# Design review: a minibinder against a Tdi1 immunity protein

The binder covered a largely hydrophobic surface where the target's helices and loops met its strands, with charged side chains along one edge. The target was a T6SS immunity protein Tdi1 C-terminal domain-containing protein from Pseudomonadaceae. All structures and binding effects here were computed, and none was measured.

Target sequence: MLSGREVFGLPTDAAPERFVQALGEPTVRLPMSGNSQGLLYGNSLLLVFQDGRLAEVRCWRLDRFTDELGLGWLQRVAAGAATWDFVVDEQLALGMDRERAVTLLQGLHGDGDEFSDVRQRGGSTLWLGYGQSGDFGLEGPDRQVVTSLTVTFDAPGDE

Starting binder, 64 residues: STRQFILDALNEYPDHPDIKKVAEVTLKEYDDYVAENGVPDIVPRDIDDKLILLRVLIELAKRQ

In silico complex, binder last:
């Protein structure tokens, strides 16, 4: 959950341990290059810390990619793990209709095309991917939906 | 480098079918992208998602 400039009620410069206290133990801890680490919750929410500060939140359906490749093993290993819905400003979330997402983004500086949107949002950048609801595993009529939602946060030097 | 990371995964986990499958798909997509666009500073999001998946699979394999 991103609301204002806080992520799950914490500032982005909070230490990773505070996010673990708030969210619980991650399903997987990912050492990454460039003095970075990732905390993966379930198979859909990734927090990336760079130099000890939250740099990115990525939300998508990793399980849909693994199902397409016949890799149900990751889904089985993550079974029973906490699943977190990531919502921006109480309105913008995975699986929502593209038309609603575009309407919510209208006031933000940025640009989009038929497959994506990138928008500036007070100290952060929103990255949306769009795709067909059936490919994302949703029931109902074929429609375009948000299939990925990423937030990147500005470097500390931007005040 | 990105390409070397993928190759290292194949070398270190040659008998892991999930790692092999993801690494081979990702390598093909990466090489196709490079052939069209040159070596990128920042990989496209869909390739980067597969690189994240590969990192996840490697970490889980270490725990087995």
């Amino acid at each position: 959950m991103l609301s204002g400039r806080e992520v799950f009620g914490l500032p982005t410069d909070a230490a990773p341990e505070r996010f673990v206290q708030a969210l619980g133990e991650p399903t997987v801890r990912l050492p990454m290059s460039g003095n970075s680490q990732g905390l993966l919750y379930g198979n859909s929410l990734l927090l990336v810390f760079q130099d000890g500060r939250l740099a990115e939140v990525r939300c998508w359906r990793l399980d849909r990619f693994t199902d397409e490749l016949g890799l149900g093993w990751l889904q089985r290993v993550a079974a029973g793990a906490a699943t977190w819905d990531f919502v921006v400003d109480e309105q913008l979330a995975l699986g929502m209709d593209r038309e609603r997402a575009v309407t919510l983004l209208q006031g933000l500086h940025g640009d989009g095309d038929e497959f994506s949107d990138v928008r500036q949002r007070g100290g952060s950048t929103l990255w949306l991917g769009y795709g067909q609801s059936g490919d994302f595993g949703l029931e109902g009529p074929d429609r375009q939906v948000v299939t990925s939602l990423t937030v990147t946060f500005d470097a500390p030097g931007d005040e | 480098s990105t390409r070397q990371f993928i190759l290292d995964a194949l070398n270190e986990y040659p008998d892991h079918p999930d790692i092999k499958k993801v690494a081979e798909v990702t390598l093909k997509e990466y090489d196709d992208y490079v052939a069209e666009n040159g070596v990128p500073d920042i990989v496209p999001r869909d390739i980067d998602d597969k690189l994240i998946l590969l990192r996840v699979l490697i970490e889980l394999a270490k725990r087995q």

The binder's third helix laid Ile52, Leu53, Val56, Leu57 and Leu60 along this surface, while Arg45, Asp48 and Asp49 met the charged edge at target Glu56 and Arg58. Its second helix rested against target Leu69 and Leu71. Each candidate was made from the working design, the best binder up to that point. Residues belong to the binder unless marked as the target's.

## 1. Positions 45 and 59

Relative to the starting design, arginine 45 to tyrosine with glutamate 59 to phenylalanine was predicted to weaken the association. Arg45 had formed a salt bridge with target Glu56, and Glu59 had rested on target Val28 and Pro31. The candidate could not be placed reliably, leaving each substitution's share unclear.

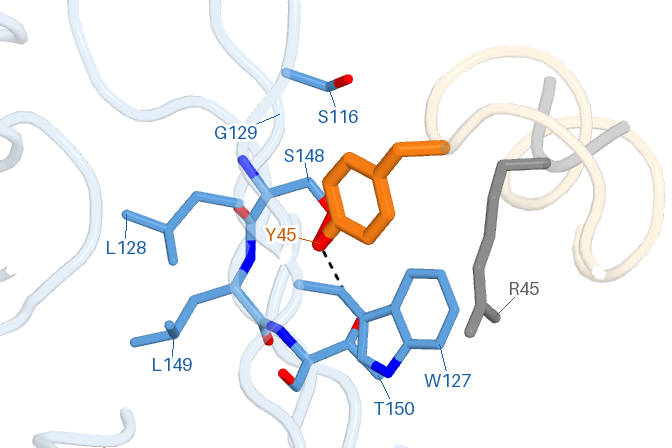
Arginine 45 to tyrosine near target Trp127 and Thr150, with the old side chain gray, the new one orange and target residues blue. Here and below, any dashes link polar atoms that lie close in one sampled model; the text counts only contacts that most of the models share.

## 2. Position 50

The binder with lysine 50 to leucine was a predicted hit comparable to the working design. Lys50 had made no lasting contact, whereas leucine reached target Phe65, and Asp18 and Lys21 gained hydrogen bonds to the target backbone. Lys21 also lost its packing against target Leu69. The added contacts brought no net benefit, and lysine stayed.

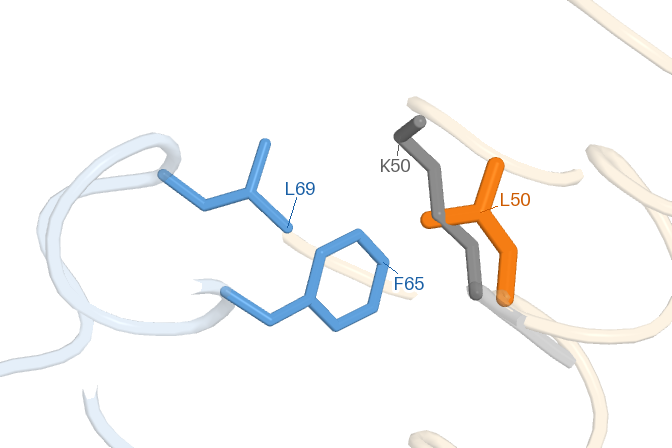
Lysine 50 to leucine beside target Phe65 and Leu69.

## 3. Positions 53 and 55

Leucine 53 to glutamate with arginine 55 to isoleucine was a computed regression. Leu53 had lain against target Leu62 and Thr66, and Arg55 against target Met32. No dependable binding geometry emerged. Placing a carboxylate among nonpolar groups was a plausible cost, though it was not tested alone.

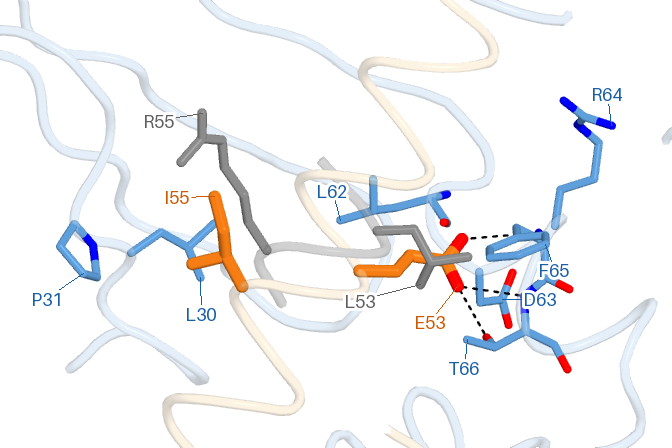
Leucine 53 to glutamate and arginine 55 to isoleucine, with target Leu30, Pro31, Leu62 and Phe65.

## 4. Positions 61 and 63

Alanine 61 to isoleucine with arginine 63 to glutamine strengthened the predicted association, and both were carried forward. Ile61 reached target Trp73, which alanine had not, while position 63 remained marginal. Asp18 gained hydrogen bonds to the backbone of target Gly72, Trp73 and Leu74, although Lys21 lost target Leu69 and Leu53 lost target Leu62. Better coverage around the target tryptophan may explain the pair's gain.

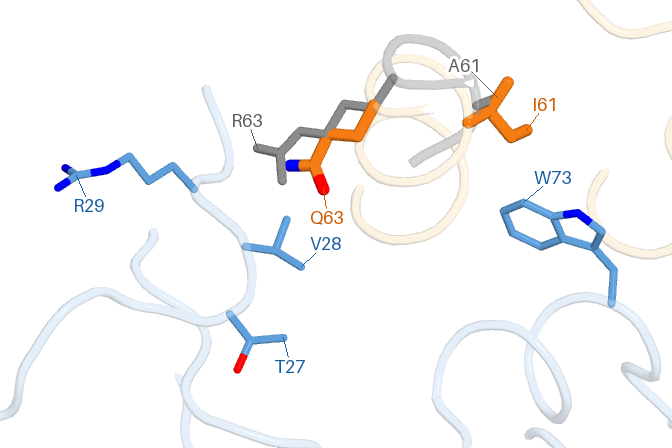
Alanine 61 to isoleucine and arginine 63 to glutamine, with target Thr27, Val28 and Trp73.

## 5. Position 53

The candidate with leucine 53 to isoleucine was modelled as a hit on a par with the working design. Isoleucine kept the contact with target Phe65 and added target Leu62. This patch apparently accepted either aliphatic shape, and leucine remained.

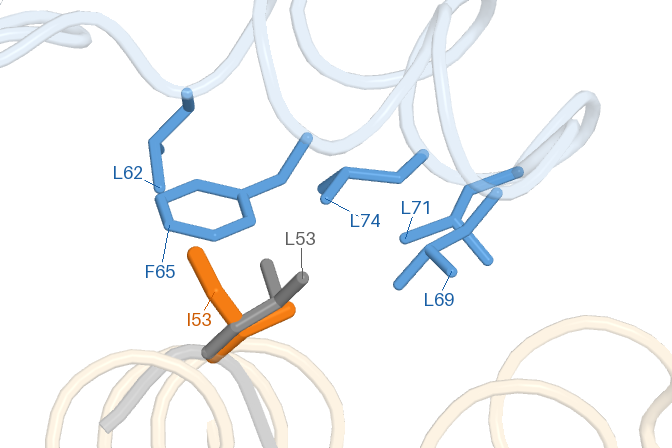
Leucine 53 to isoleucine among target Leu62, Phe65 and Leu71.

## 6. Positions 53 and 60

Leucine 53 to arginine with leucine 60 to asparagine was a large predicted regression. Leu53 had contacted target Phe65, and Leu60 target Val28 and Trp73. The new complex was too uncertain to interpret, but charged and polar replacements probably suited these hydrophobic partners poorly.

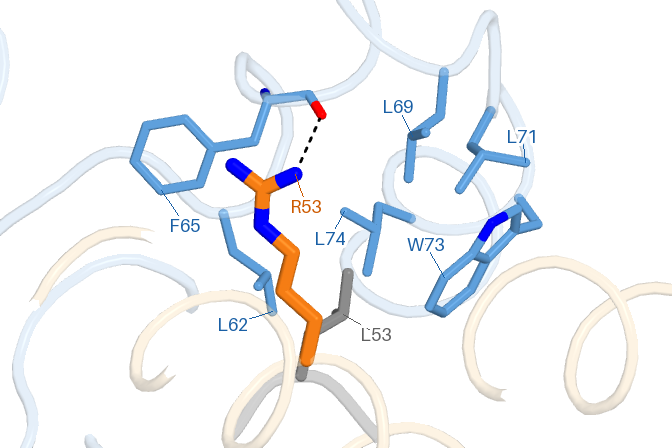
Leucine 53 to arginine near target Leu62, Phe65 and Leu71.

## 7. Position 56

Relative to the working design, valine 56 to tryptophan strengthened the computed association and was kept. Valine had touched target Leu30 and Leu40. Tryptophan spread across target Val28, Leu40, Asn43, Leu62, Leu74 and Ala78. Its broad indole ring appeared to fill a pocket between strands and helices that valine had left partly empty.

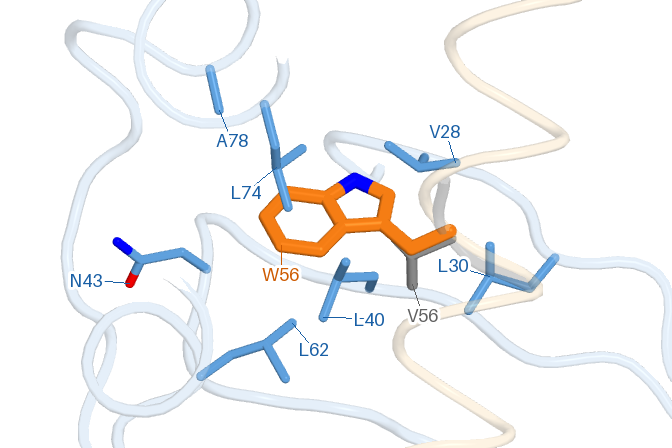
Valine 56 to tryptophan among target Leu40, Asn43, Leu62, Leu74 and Ala78.

## 8. Positions 32 and 57

The binder with aspartate 32 to glutamate and leucine 57 to isoleucine was a stronger predicted hit and became the working design. Position 32, in the second helix, had no stable target contact in either form, and Ile57 met target Trp73 and Leu74 as leucine had. Gln64 lost its packing against target Trp73. These contacts did not explain the gain.

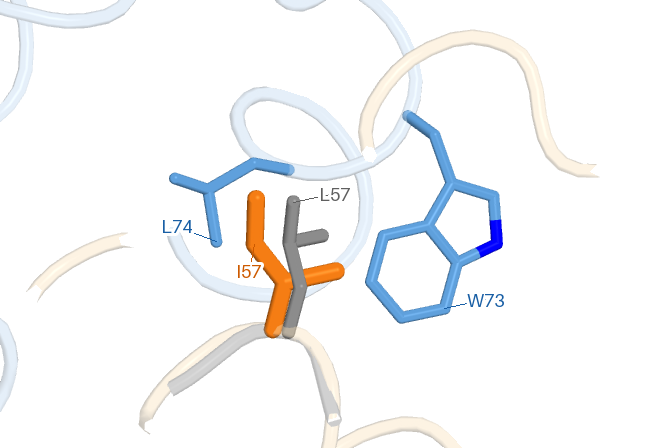
Leucine 57 to isoleucine beside target Trp73 and Leu74.

## 9. Positions 45 and 56

Arginine 45 to glutamate with tryptophan 56 to valine was computed as a steep regression. Glu45 lost the salt bridge to target Glu56 and the packing against target Trp127, only grazing target Ser148. Val56 retreated to target Leu30 and Leu40. Undoing the earlier pocket filling probably hurt, and the charge reversal may have added to it.

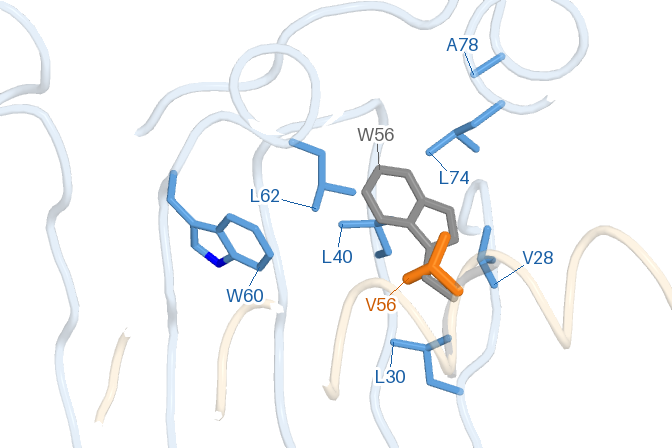
Tryptophan 56 to valine among target Leu30, Leu40, Trp60 and Leu74.

## 10. Positions 48 and 60

Aspartate 48 to tyrosine with leucine 60 to tryptophan greatly weakened the predicted association. Asp48 had paired with target Arg58, and Leu60 had leaned on target Trp73. Without a trustworthy model of the complex, lost charge pairing and crowding both remained possible causes.

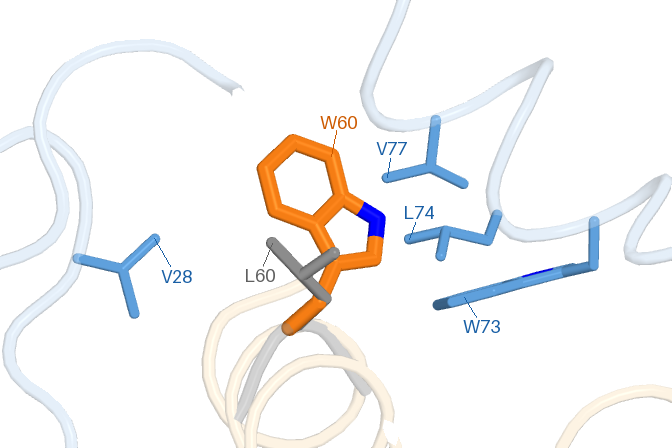
Leucine 60 to tryptophan, with the variant laid onto the earlier design's pose, near target Val28, Trp73 and Val77.

## 11. Position 49

The binder with aspartate 49 to glutamine was a weaker predicted hit. The salt bridge to target Arg58 gave way to packing against target Trp60 and Phe65, while Ile52 lost target Arg58 and Trp56 exchanged target Trp60 for target Val28. This single substitution suggested that a neutral amide's packing could not replace the charge pair.

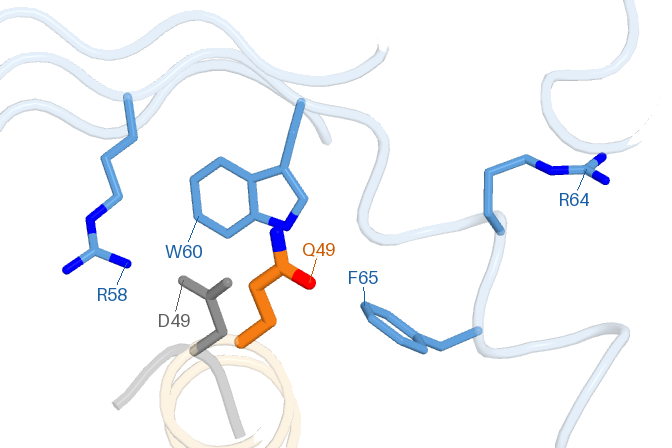
Aspartate 49 to glutamine beside target Arg58, Trp60 and Phe65.

## 12. Positions 52 and 56

Isoleucine 52 to aspartate with tryptophan 56 to methionine was a major modelled regression. Position 52 traded packing against target Leu46 and Arg58 for a salt bridge with that arginine, and Met56 reached only target Leu30. The new ion pair apparently could not repay the lost hydrophobic burial.

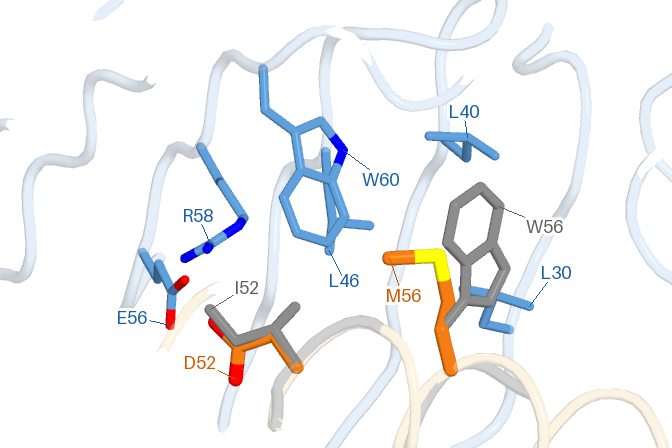
Isoleucine 52 to aspartate and tryptophan 56 to methionine, with the old binder laid onto the new pose, near target Leu30, Leu46 and Arg58.

## 13. Positions 22 and 59

Valine 22 to serine with glutamate 59 to isoleucine was predicted to weaken the association sharply. Val22 had covered target Leu71, and Glu59 had run along target Val28, Leu30 and Pro31. The candidate found no convincing placement. Serine offers less nonpolar surface and isoleucine less reach, but neither effect was isolated.

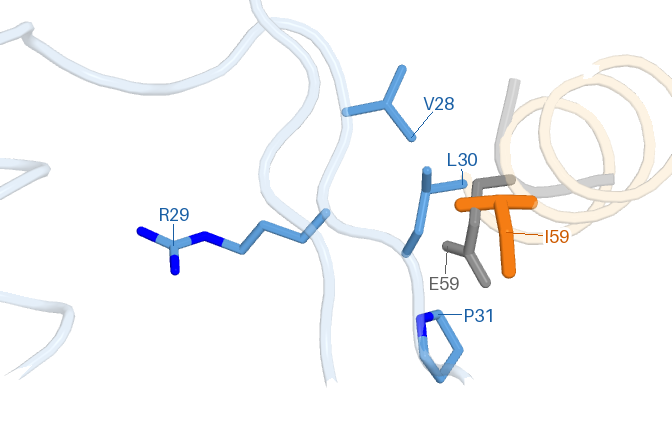
Glutamate 59 to isoleucine beside target Val28, Leu30 and Pro31.

## 14. Positions 21 and 53

The binder with lysine 21 to leucine and leucine 53 to tryptophan was a much weaker computed hit. Leu21 lay against target Gly70 and Leu71, but lacked lysine's hydrogen bond to that glycine's backbone. Position 53 shifted from target Phe65 and Leu71 to target Leu62 and Leu69. The missing bond, the added bulk or both could have been responsible.

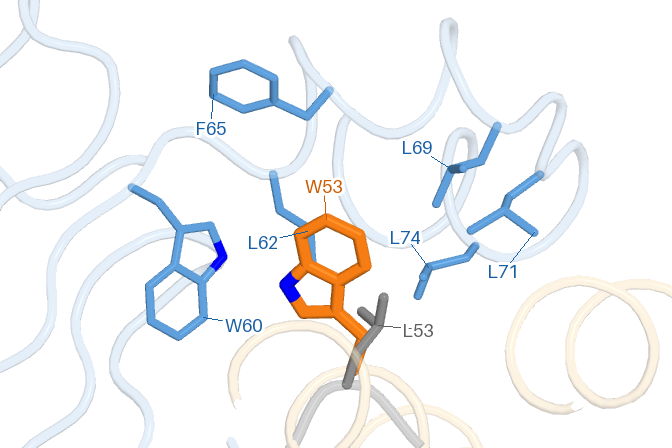
Leucine 53 to tryptophan among target Leu62, Phe65, Leu69 and Leu71.

## 15. Positions 49 and 55

Aspartate 49 to glycine with arginine 55 to lysine was a predicted step back. Glycine, which also tends to destabilize helices, gave up the salt bridge to target Arg58. Arg55 had hydrogen-bonded to the backbone of target Pro31 and pressed against target Met32, whereas lysine merely brushed target Leu30 and Met32. Either loss could have mattered.

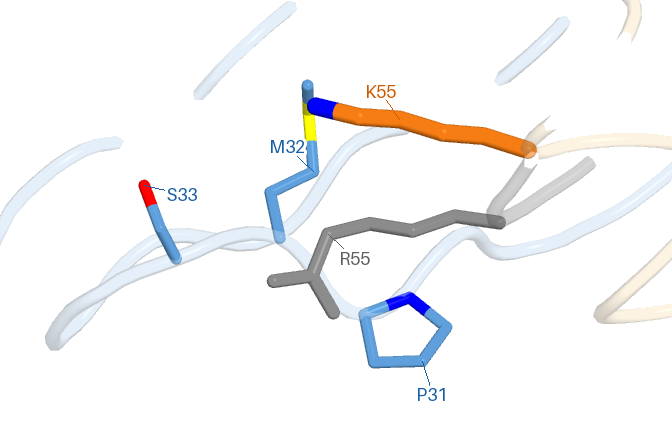
Arginine 55 to lysine beside target Pro31, Met32 and Ser33.

## 16. Positions 21 and 45

Lysine 21 to tyrosine with arginine 45 to isoleucine greatly weakened the modelled association. Tyr21 settled on target Leu69 without the hydrogen bond to target Gly70. Ile45 still touched target Trp127 but could not pair with target Glu56. Packing seemed a poor replacement for these polar interactions.

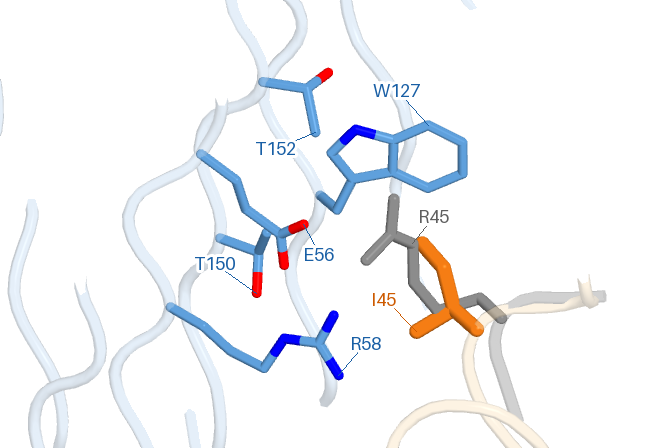
Arginine 45 to isoleucine near target Glu56, Arg58 and Trp127.

## 17. Positions 45 and 60

The binder with arginine 45 to leucine and leucine 60 to phenylalanine was a far weaker predicted hit. Its position on the target was unresolved. Leucine removed the charge that had paired with target Glu56, and phenylalanine may have fitted poorly where Leu60 had met target Trp73.

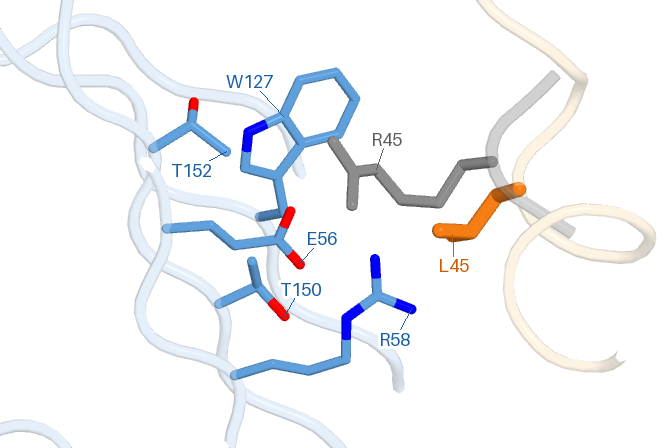
Arginine 45 to leucine near target Glu56, Arg58 and Trp127.

## 18. Positions 35 and 53

Alanine 35 to lysine with leucine 53 to isoleucine was a computed improvement, and both were kept. Neither residue at position 35, in the second helix, held a target contact. Ile53 retained target Phe65 but lost target Leu71, so the contacts offered no clear explanation. Because isoleucine alone had made little difference in candidate 5, the gain could have reflected Lys35, the intervening substitutions' effect on Ile53, or both.

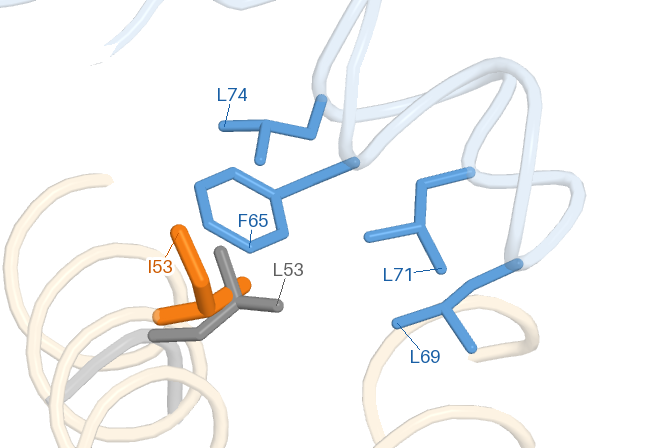
Leucine 53 to isoleucine beside target Phe65, Leu69 and Leu71.

## 19. Position 64

Relative to the working design, glutamine 64 to phenylalanine was predicted to weaken the association severely. The terminal glutamine had only skimmed target Trp73 and Val77, whereas phenylalanine packed against both. This seemingly suitable contact left the loss unexplained, and glutamine stayed.

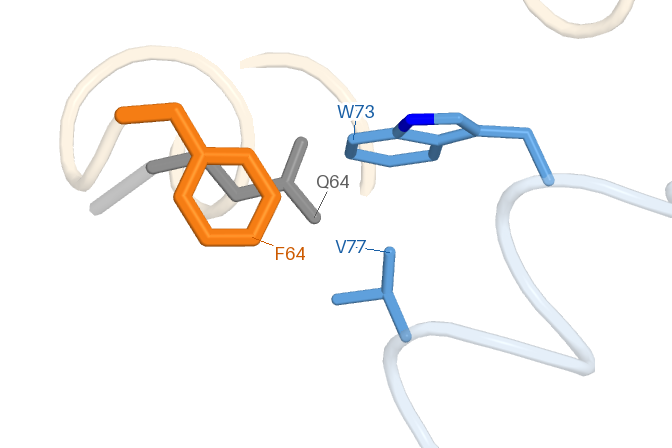
Glutamine 64 to phenylalanine beside target Trp73 and Val77.

## The final design and what the target favored

Candidate 18 was the best overall, with a confidently modelled interface and far better predicted binding than the start. It carried Glu32, Lys35, Ile53, Trp56, Ile57, Ile61 and Gln63.

Final binder: STRQFILDALNEYPDHPDIKKVAEVTLKEYDEYVKENGVPDIVPRDIDDKLIILRWIIELIKQQ

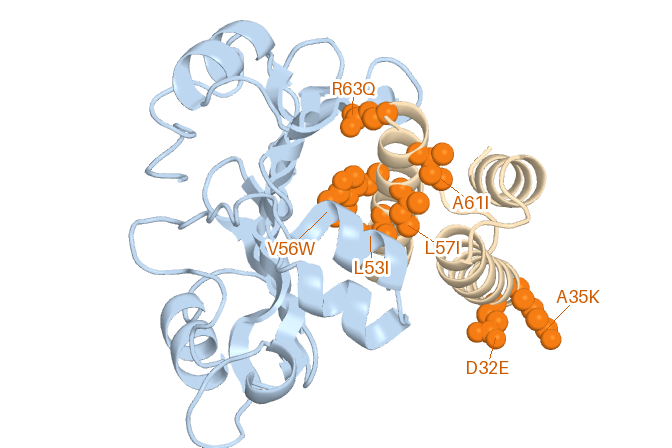
The final complex, with the target pale blue, the binder pale orange and side chains that differ from the start as orange spheres.

The predictions favored a hydrophobic third-helix face built around tryptophan at 56, the only substitution that improved the design on its own. Around it they favored medium-sized aliphatic side chains: Ile52 on target Leu46, isoleucine or leucine at 53 on target Phe65, and Ile57, Leu60 and Ile61 around target Trp73.

At the edges, the favored designs kept Arg45 paired with target Glu56, and Asp48 and Asp49 with target Arg58, although only Asp49 was tested alone. Asp18, Lys21 and Val22 held the target stretch from Gly70 to Leu74 through backbone hydrogen bonds and packing, while the long side chains of Arg55 and Glu59 lay along the target strand from Val28 to Met32.

The predictions argued against shrinking position 56, neutralizing 49 or placing phenylalanine at 64. On the weaker evidence of paired substitutions, they also disfavored charge at 52 or 53, polar or aromatic residues at 53 or 60, hydrophobic replacements at 59, and the loss of Lys21 or Arg45. Extra contacts alone were no assurance of better predicted binding.